Interviewer: The target is a DUF2087 domain-containing protein from Acinetobacter, possibly just one domain of it: MNTTTSEITVHQQDLLVILQRLLKKKDFTLKNLKQEEFQTCLGLASLTIPSSQILNEKDVNQALKHWLNSTGSILWIDHVELRRTLIDYGFLHRNLAGNEYQRLQLLDKHPAKTYIDLLSTMDIDVTVFKIKQQLEQQKLERMNQHMKGAH

The starting binder is a nanobody, with both chains numbered sequentially: QVQLQESGGGLVQTGGSLRLSCKASGRTSRIPRMAWSRQAPGKQREFVASIRVFSGITYYSGSVKGRFTVSRDNAKETVYLQMNDLKPEDSAVYYCAARVPSSSDADDDDYDYWGRGTQVTVSS

Modelled complex:
Amino acid sequence: MNTTTSEITVHQQDLLVILQRLLKKKDFTLKNLKQEEFQTCLGLASLTIPSSQILNEKDVNQALKHWLNSTGSILWIDHVELRRTLIDYGFLHRNLAGNEYQRLQLLDKHPAKTYIDLLSTMDIDVTVFKIKQQLEQQKLERMNQHMKGAH
Amino acid sequence: QVQLQESGGGLVQTGGSLRLSCKASGRTSRIPRMAWSRQAPGKQREFVASIRVFSGITYYSGSVKGRFTVSRDNAKETVYLQMNDLKPEDSAVYYCAARVPSSSDADDDDYDYWGRGTQVTVSS
Repeated sequence: MNTTTSEITVHQQDLLVILQRLLKKKDFTLKNLKQEEFQTCLGLASLTIPSSQILNEKDVNQALKHWLNSTGSILWIDHVELRRTLIDYGFLHRNLAGNEYQRLQLLDKHPAKTYIDLLSTMDIDVTVFKIKQQLEQQKLERMNQHMKGAH
Repeated sequence: QVQLQESGGGLVQTGGSLRLSCKASGRTSRIPRMAWSRQAPGKQREFVASIRVFSGITYYSGSVKGRFTVSRDNAKETVYLQMNDLKPEDSAVYYCAARVPSSSDADDDDYDYWGRGTQVTVSS
């Protein structure tokens, strides 16, 4: 027994804070992310790729383009940069011939391992939707307060 | 921003073994690939082995496959090259290299940082 209920709850709270930070950002690239945000962002993108299949490049590109147009739309990169970054940081493997891709099961020591395991137990779409709604409500409240305070 | 320091070179007889070390320092948390290359006098530098830091996947040149093993200790931020069954043609300066991706550039095989090298001499 390696993890207690209290530790799971702390990791879930940390993940939700990271997700909120990521989804609040504007006009960012992967270079500008702190380490936890960087790893969590890549982990989210990787989960759009089916884990049990060997895929060709077209299918991987389609999944990543879809993600960049939905959950990942705040990220200012193209699908080619995202795909190569996922390979470099251990989320995705491309064979030597370059025609087969497979989502990797992360090593236990991988910096994203704990958060990806938690993300895999969540309804990610619902969670992201709720956070985006909260951020939009906060934006509207700030606009209303600014307009009331204007001279 | 990244410094690499090789060690462990020396003189060894044919059939012997050496273990090279490469310690990385500076801003190392974003290094996804590390590699060993070597250069003998009068020859071009050649690829020996590489490791993908986050997946553990390794690659070897045909001339060393089965004899050399690349590995990494993440806690020490150190990459190793275990060289077994050494031959006189393995004699070279061995260089450690690191790749830090900065973009989606198609030339992902280039390495951004290099160490000073360590001499390996295999005697008959």

Designer: Every structure and binding effect we discuss is computed rather than measured.

Interviewer: Can the variant with p.Arg30Ile in CDR1 and p.Asp108His in CDR3 out-bind the starting design?

Designer: No, it's predicted to fall short. The binder's Arg30 hydrogen-bonds to the target's Gln35 and Leu33 backbone, rests against Phe38, and bonds to Tyr89 through its own backbone. Isoleucine can't make those side-chain hydrogen bonds. Binder Asp108 has no steady partner here. The variant can't be placed reliably, and the two mutations' effects can't be separated.

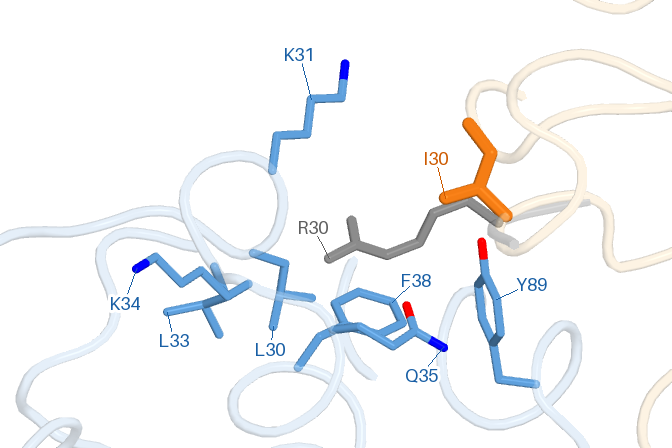
Binder p.Arg30Ile near target Leu33, Gln35, Phe38 and Tyr89, with the old side chain gray, the new one orange and target residues blue. Only one of the repeated predictions is pictured each time, with dashes for its possible hydrogen bonds; some don't hold up in repeat predictions, and the text doesn't count them.

Interviewer: Is p.Arg30Glu a neutral change as far as binding goes?

Designer: No, it's predicted to be detrimental, again with an uncertain pose. Glutamate is shorter and oppositely charged, and can't replace arginine as a donor to the target's Leu33 backbone. The starting design probably relies on that long, hydrogen-bonding side chain.

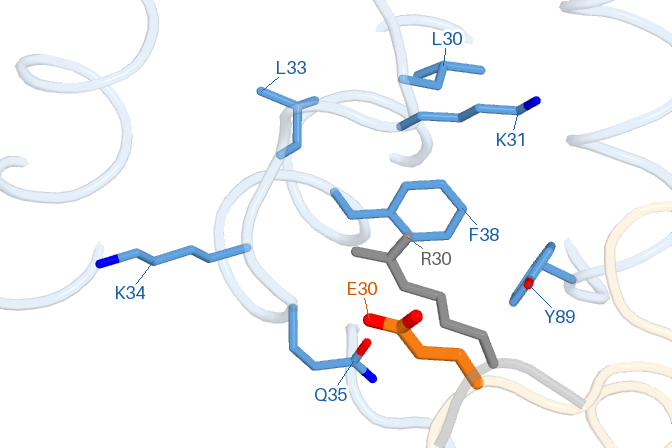
Binder p.Arg30Glu near target Leu33, Gln35, Phe38 and Tyr89.

Interviewer: How does binding shift, if at all, with p.Ser29Asp in CDR1?

Designer: It doesn't noticeably shift in the predictions. Serine only grazes the target's Gln35, while aspartate lies against it and adds a hydrogen bond from the binder's backbone. That extra contact apparently earns little, so the starting design remains the current lead.

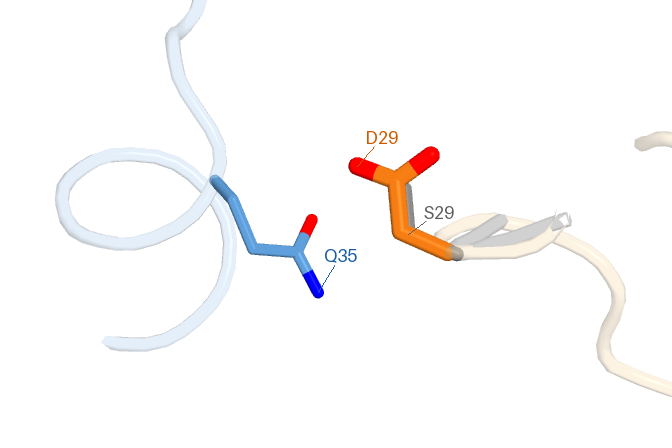
Binder p.Ser29Asp beside target Gln35.

Interviewer: Can p.Phe54Ile, in CDR2, out-bind the current lead?

Designer: No, it's predicted to fall far short. The binder's Phe54 nestles against the target's Tyr89, His110 and Pro111, and with isoleucine no dependable pose emerges. Isoleucine is hydrophobic too, so this patch of rings probably wants a broad, flat aromatic partner.

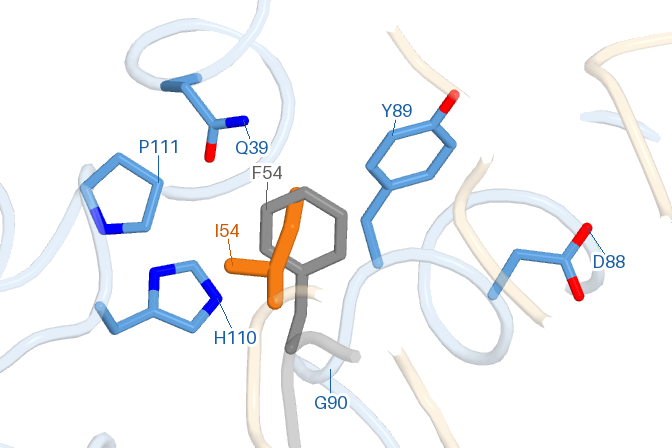
Binder p.Phe54Ile near target Tyr89, His110 and Pro111.

Interviewer: Is combining p.Pro32Val in CDR1 with p.Phe54Tyr neutral?

Designer: No, it's highly beneficial in the predictions, and becomes the current lead. Valine keeps proline's contacts with the target's Asp88 and Tyr89, and tyrosine keeps phenylalanine's with Tyr89, His110 and Pro111. Meanwhile, binder Arg30 lets go of target Leu33, Gln35 and Phe38. Valine may ease the loop's backbone constraints, and tyrosine adds a polar tip, but the contacts don't explain the gain, and neither mutation can take the credit alone.

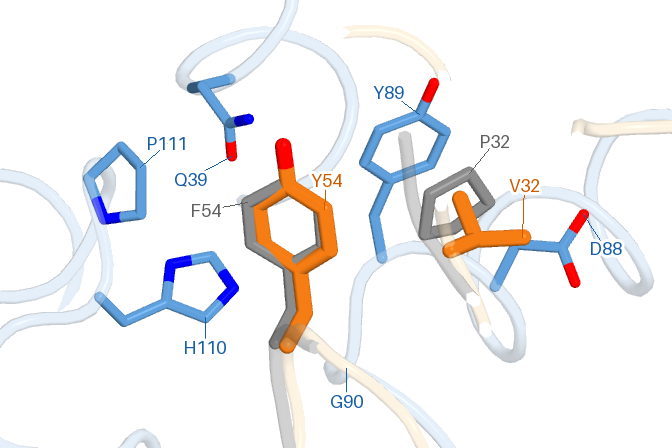
Binder p.Pro32Val and p.Phe54Tyr near target Asp88, Tyr89, His110 and Pro111.

Interviewer: Which way does binding move, if at all, with p.Val32His plus p.Ser102Gln in CDR3?

Designer: Sharply downward, by prediction, with no trustworthy pose. The binder's Val32 sits against target Asp88 and Tyr89, while its Ser102 just brushes target Arg84. A bulkier, polar histidine may fit poorly in valine's place, though the longer glutamine could also be responsible.

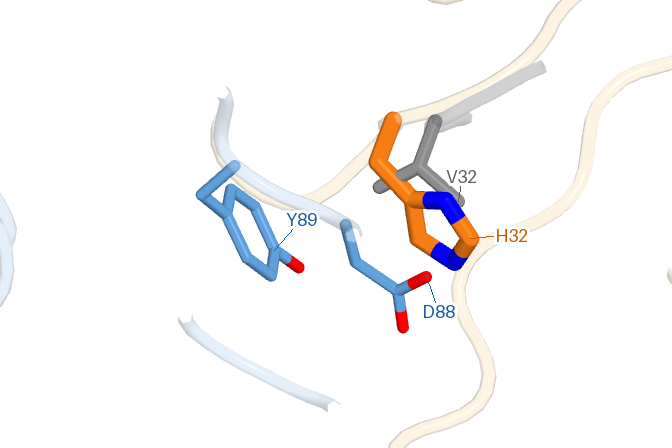
Binder p.Val32His near target Asp88 and Tyr89.

Interviewer: Can the CDR2 variant p.Tyr59Gln out-bind the current lead?

Designer: Yes, it's predicted to, and we carry it forward. Glutamine keeps tyrosine's contact with the target's Leu96 and adds a hydrogen bond to the Arg94 backbone, an exposed strand position that suits an amide. The binder's framework Phe47 now reaches Leu96, its Asp108 forms a salt bridge with Arg94, and its Arg99 replaces Arg52 as the partner of target Asp88. The slimmer side chain may let this whole face settle differently.

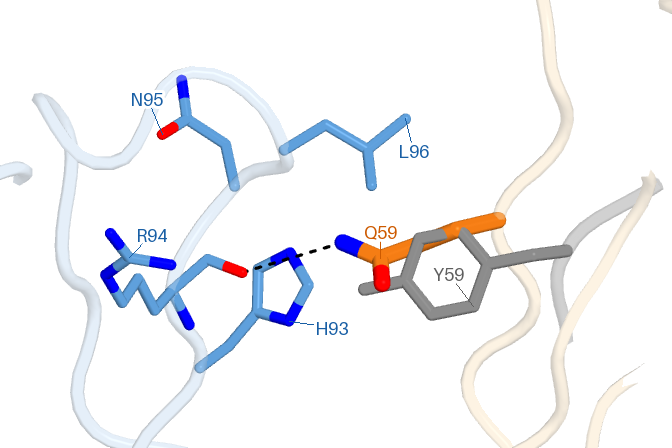
Binder p.Tyr59Gln beside target His93, Arg94, Asn95 and Leu96.

Interviewer: Is p.Pro101Lys, in CDR3, neutral for binding?

Designer: No, it's predicted to be severely detrimental. Proline lies against the target's Tyr89, whereas lysine loses that contact and only skims Asp88, with no salt bridge despite their opposite charges. A compact ring that also stiffens the loop seems the better fit.

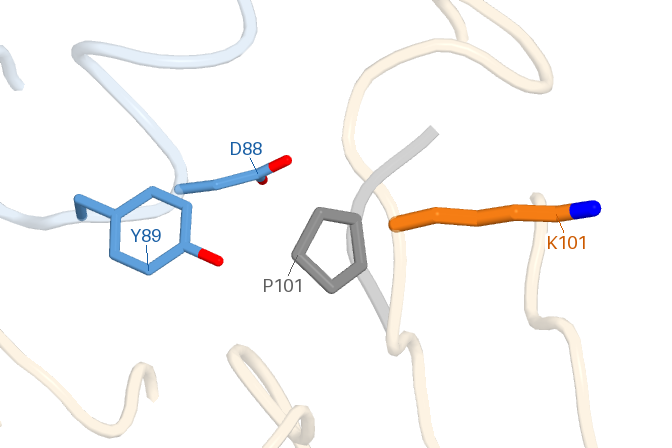
Binder p.Pro101Lys near target Asp88 and Tyr89.

Interviewer: Could you tell me how binding responds to p.Pro101Ser with p.Ser104Thr, both in CDR3?

Designer: The computed shift is downward. Serine still touches the target's Tyr89, but threonine loses the faint contact with Arg84. Binder Phe47 leaves target Leu96, Gln59 loses its hydrogen bond to Arg94, and Arg99 its salt bridge to Asp88. Target Arg84 gains a salt bridge from binder Asp108, but also a like-charged neighbor in binder Arg52. A looser loop might explain this, though either mutation could contribute.

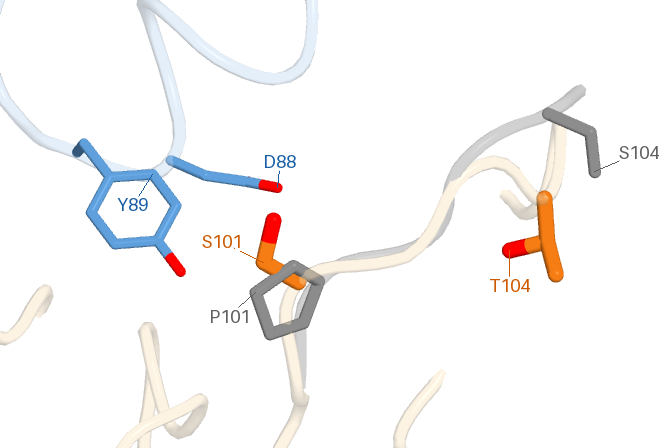
Binder p.Pro101Ser and p.Ser104Thr, shown with target Asp88 and Tyr89.

Interviewer: Can p.Asp105Ser, in the same loop, out-bind the current lead?

Designer: Yes, it can in the predictions, so it takes over as the current lead. Aspartate has no lasting contact, whereas serine hydrogen-bonds through its backbone to the target's Arg84. Binder Arg99 also settles against target Asp88. Since the new bond uses the backbone, a small, uncharged residue probably helps by letting the loop approach.

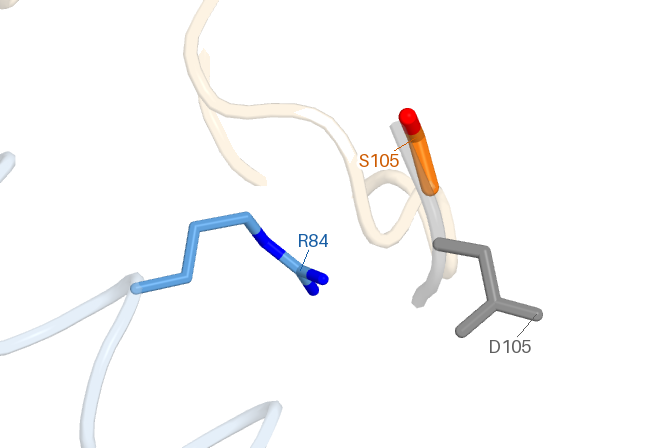
Binder p.Asp105Ser beside target Arg84.

Interviewer: Is p.Tyr54His a neutral change?

Designer: No, predicted binding suffers greatly. Histidine keeps the target's Tyr89 but loses His110 and Pro111, and binder Arg99 lies less snugly against target Asp88. Being aromatic evidently isn't enough: the smaller, more polar ring seems unable to span the patch.

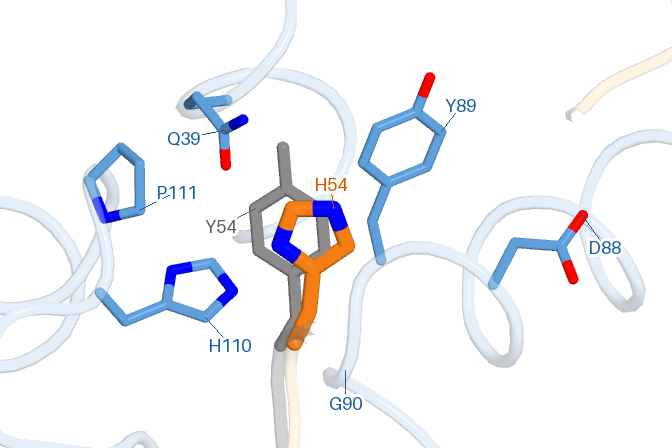
Binder p.Tyr54His near target Tyr89, His110 and Pro111.

Interviewer: How does binding shift, if at all, with p.Asp108Ser?

Designer: It's expected to shift downward. The binder's Asp108 now lies against the target's Arg94 and forms a salt bridge with it. Serine, short and uncharged, holds no steady contact, and binder Gln59 also loses its bond to the Arg94 backbone. The two holds on that arginine may support each other.

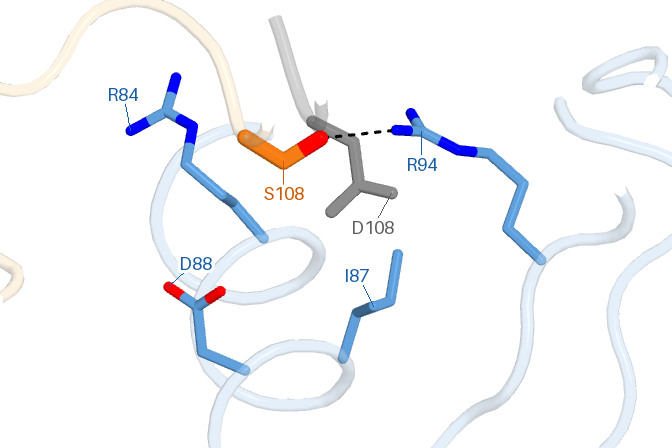
Binder p.Asp108Ser near target Arg84, Ile87, Asp88 and Arg94.

Interviewer: Can p.Ser103Gly, in CDR3, out-bind the current lead?

Designer: No, the prediction is roughly a tie. Serine only grazes the target's Arg84, and glycine makes no steady contact, so there seems to be little to lose. We keep serine.

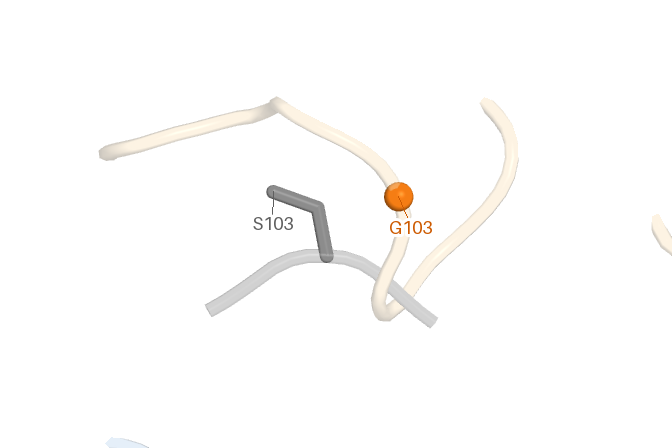
Binder p.Ser103Gly, with no target residue close enough to be drawn.

Interviewer: And is p.Ser103His neutral?

Designer: Yes, about neutral in the predictions. Histidine trades the slight Arg84 contact for contacts with the target's Lys31 and Glu81. Such charged, flexible surface residues probably offer little to pack against, and the current lead stands.

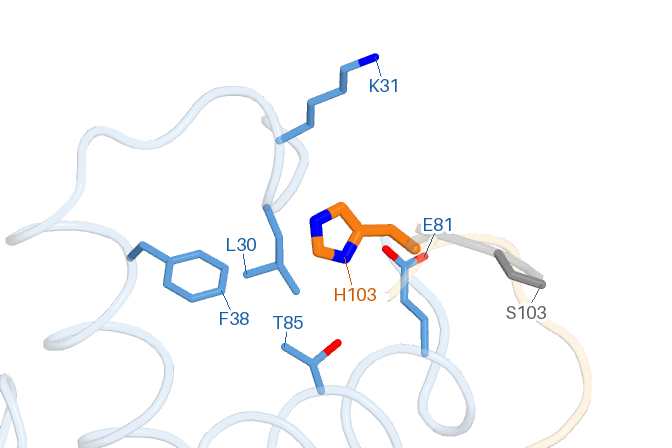
Binder p.Ser103His near target Lys31 and Glu81, with the old binder laid onto the new pose.

Interviewer: What happens to binding with p.Gln59Tyr, which restores the original residue?

Designer: It's predicted to drop steeply. Here tyrosine matches glutamine's contacts, touching the target's Leu96 and hydrogen-bonding to the Arg94 backbone. But binder Phe47 loses Leu96, and Arg52 again displaces Arg99 at target Asp88. So glutamine's advantage probably lies less in its own hydrogen bond than in the arrangement it allows around it.

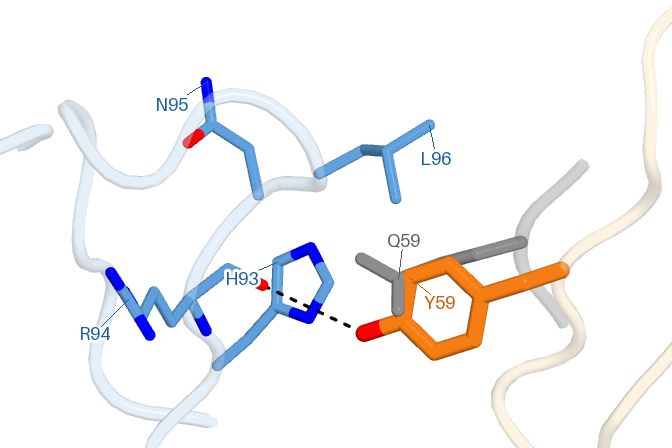
Binder p.Gln59Tyr beside target His93, Arg94, Asn95 and Leu96.

Interviewer: Can p.Arg99Ala, in CDR3, out-bind the current lead?

Designer: No, it falls far short in the predictions. Alanine removes a positive charge near the target's Arg84, but also gives up the packing and salt bridge with Asp88. Binder Arg52 takes over that bridge and Ser104 bonds to Arg84 through its backbone, yet binder Phe47 loses target Leu96, while Gln59 and Asp108 lose their polar bonds to target Arg94. Arg99 appears to organize the wider interface.

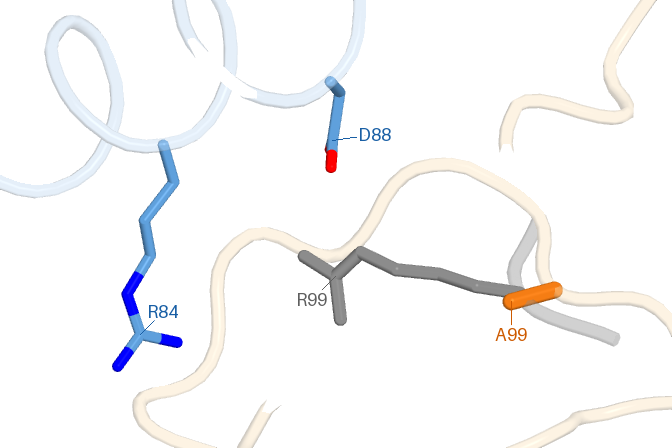
Binder p.Arg99Ala near target Arg84 and Asp88.

Interviewer: Is p.Val32Ile neutral as far as binding goes?

Designer: No, it's predicted to be detrimental. Isoleucine still touches the target's Asp88 and Tyr89, and binder Ser102 gains a backbone bond to Arg84. However, binder Phe47 leaves target Leu96, Gln59 loses its bond to Arg94, and Arg99 no longer nestles against Asp88. One extra carbon may be enough to nudge the binder out of position.

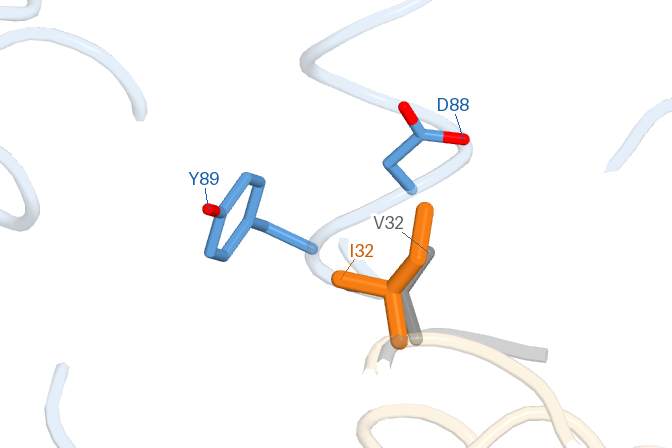
Binder p.Val32Ile beside target Asp88 and Tyr89.

Interviewer: Which design comes out best overall?

Designer: The one carrying p.Pro32Val, p.Phe54Tyr, p.Tyr59Gln and p.Asp105Ser. It's predicted to bind far better than the start, with a confidently modelled interface. Its sequence is: QVQLQESGGGLVQTGGSLRLSCKASGRTSRIVRMAWSRQAPGKQREFVASIRVYSGITQYSGSVKGRFTVSRDNAKETVYLQMNDLKPEDSAVYYCAARVPSSSSADDDDYDYWGRGTQVTVSS

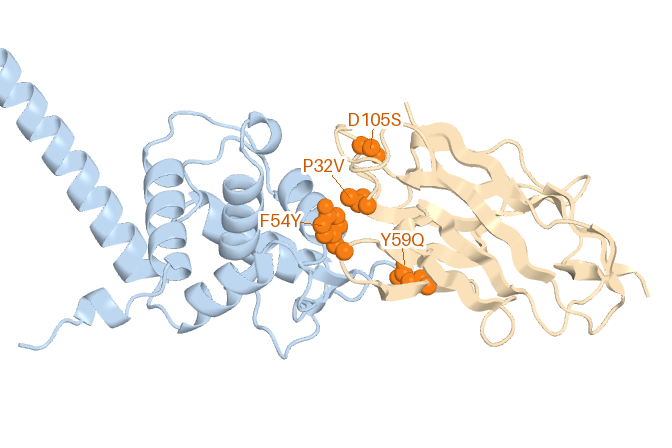
The whole final complex, with the target pale blue, the binder pale orange and side chains that differ from the start as orange spheres.

Interviewer: What does this target want from a binder?

Designer: The predictions favor close packing around the target's helical Asp88 and Tyr89, using compact residues such as binder Val32 and Pro101. They favor a large aromatic ring at binder position 54, tyrosine in the best design, spanning target Tyr89, His110 and Pro111.

Along the target's strand and adjoining loop, they favor binder Ile57 against His93 and Leu104, and a slim, polar Gln59 that bonds to the Arg94 backbone and shares Leu96 with binder Phe47. Charges do best with specific partners: binder Arg99 with target Asp88, and binder Asp108 with target Arg94. A small, neutral residue at binder position 105 suits the approach to target Arg84, while position 103 is tolerant.

They disfavor extra bulk at binder positions 32 and 59, a smaller or nonaromatic residue at 54, lysine at 101, and removing either salt bridge. Added contacts at the edges count for little, and the best predicted binding comes when the central contacts hold together.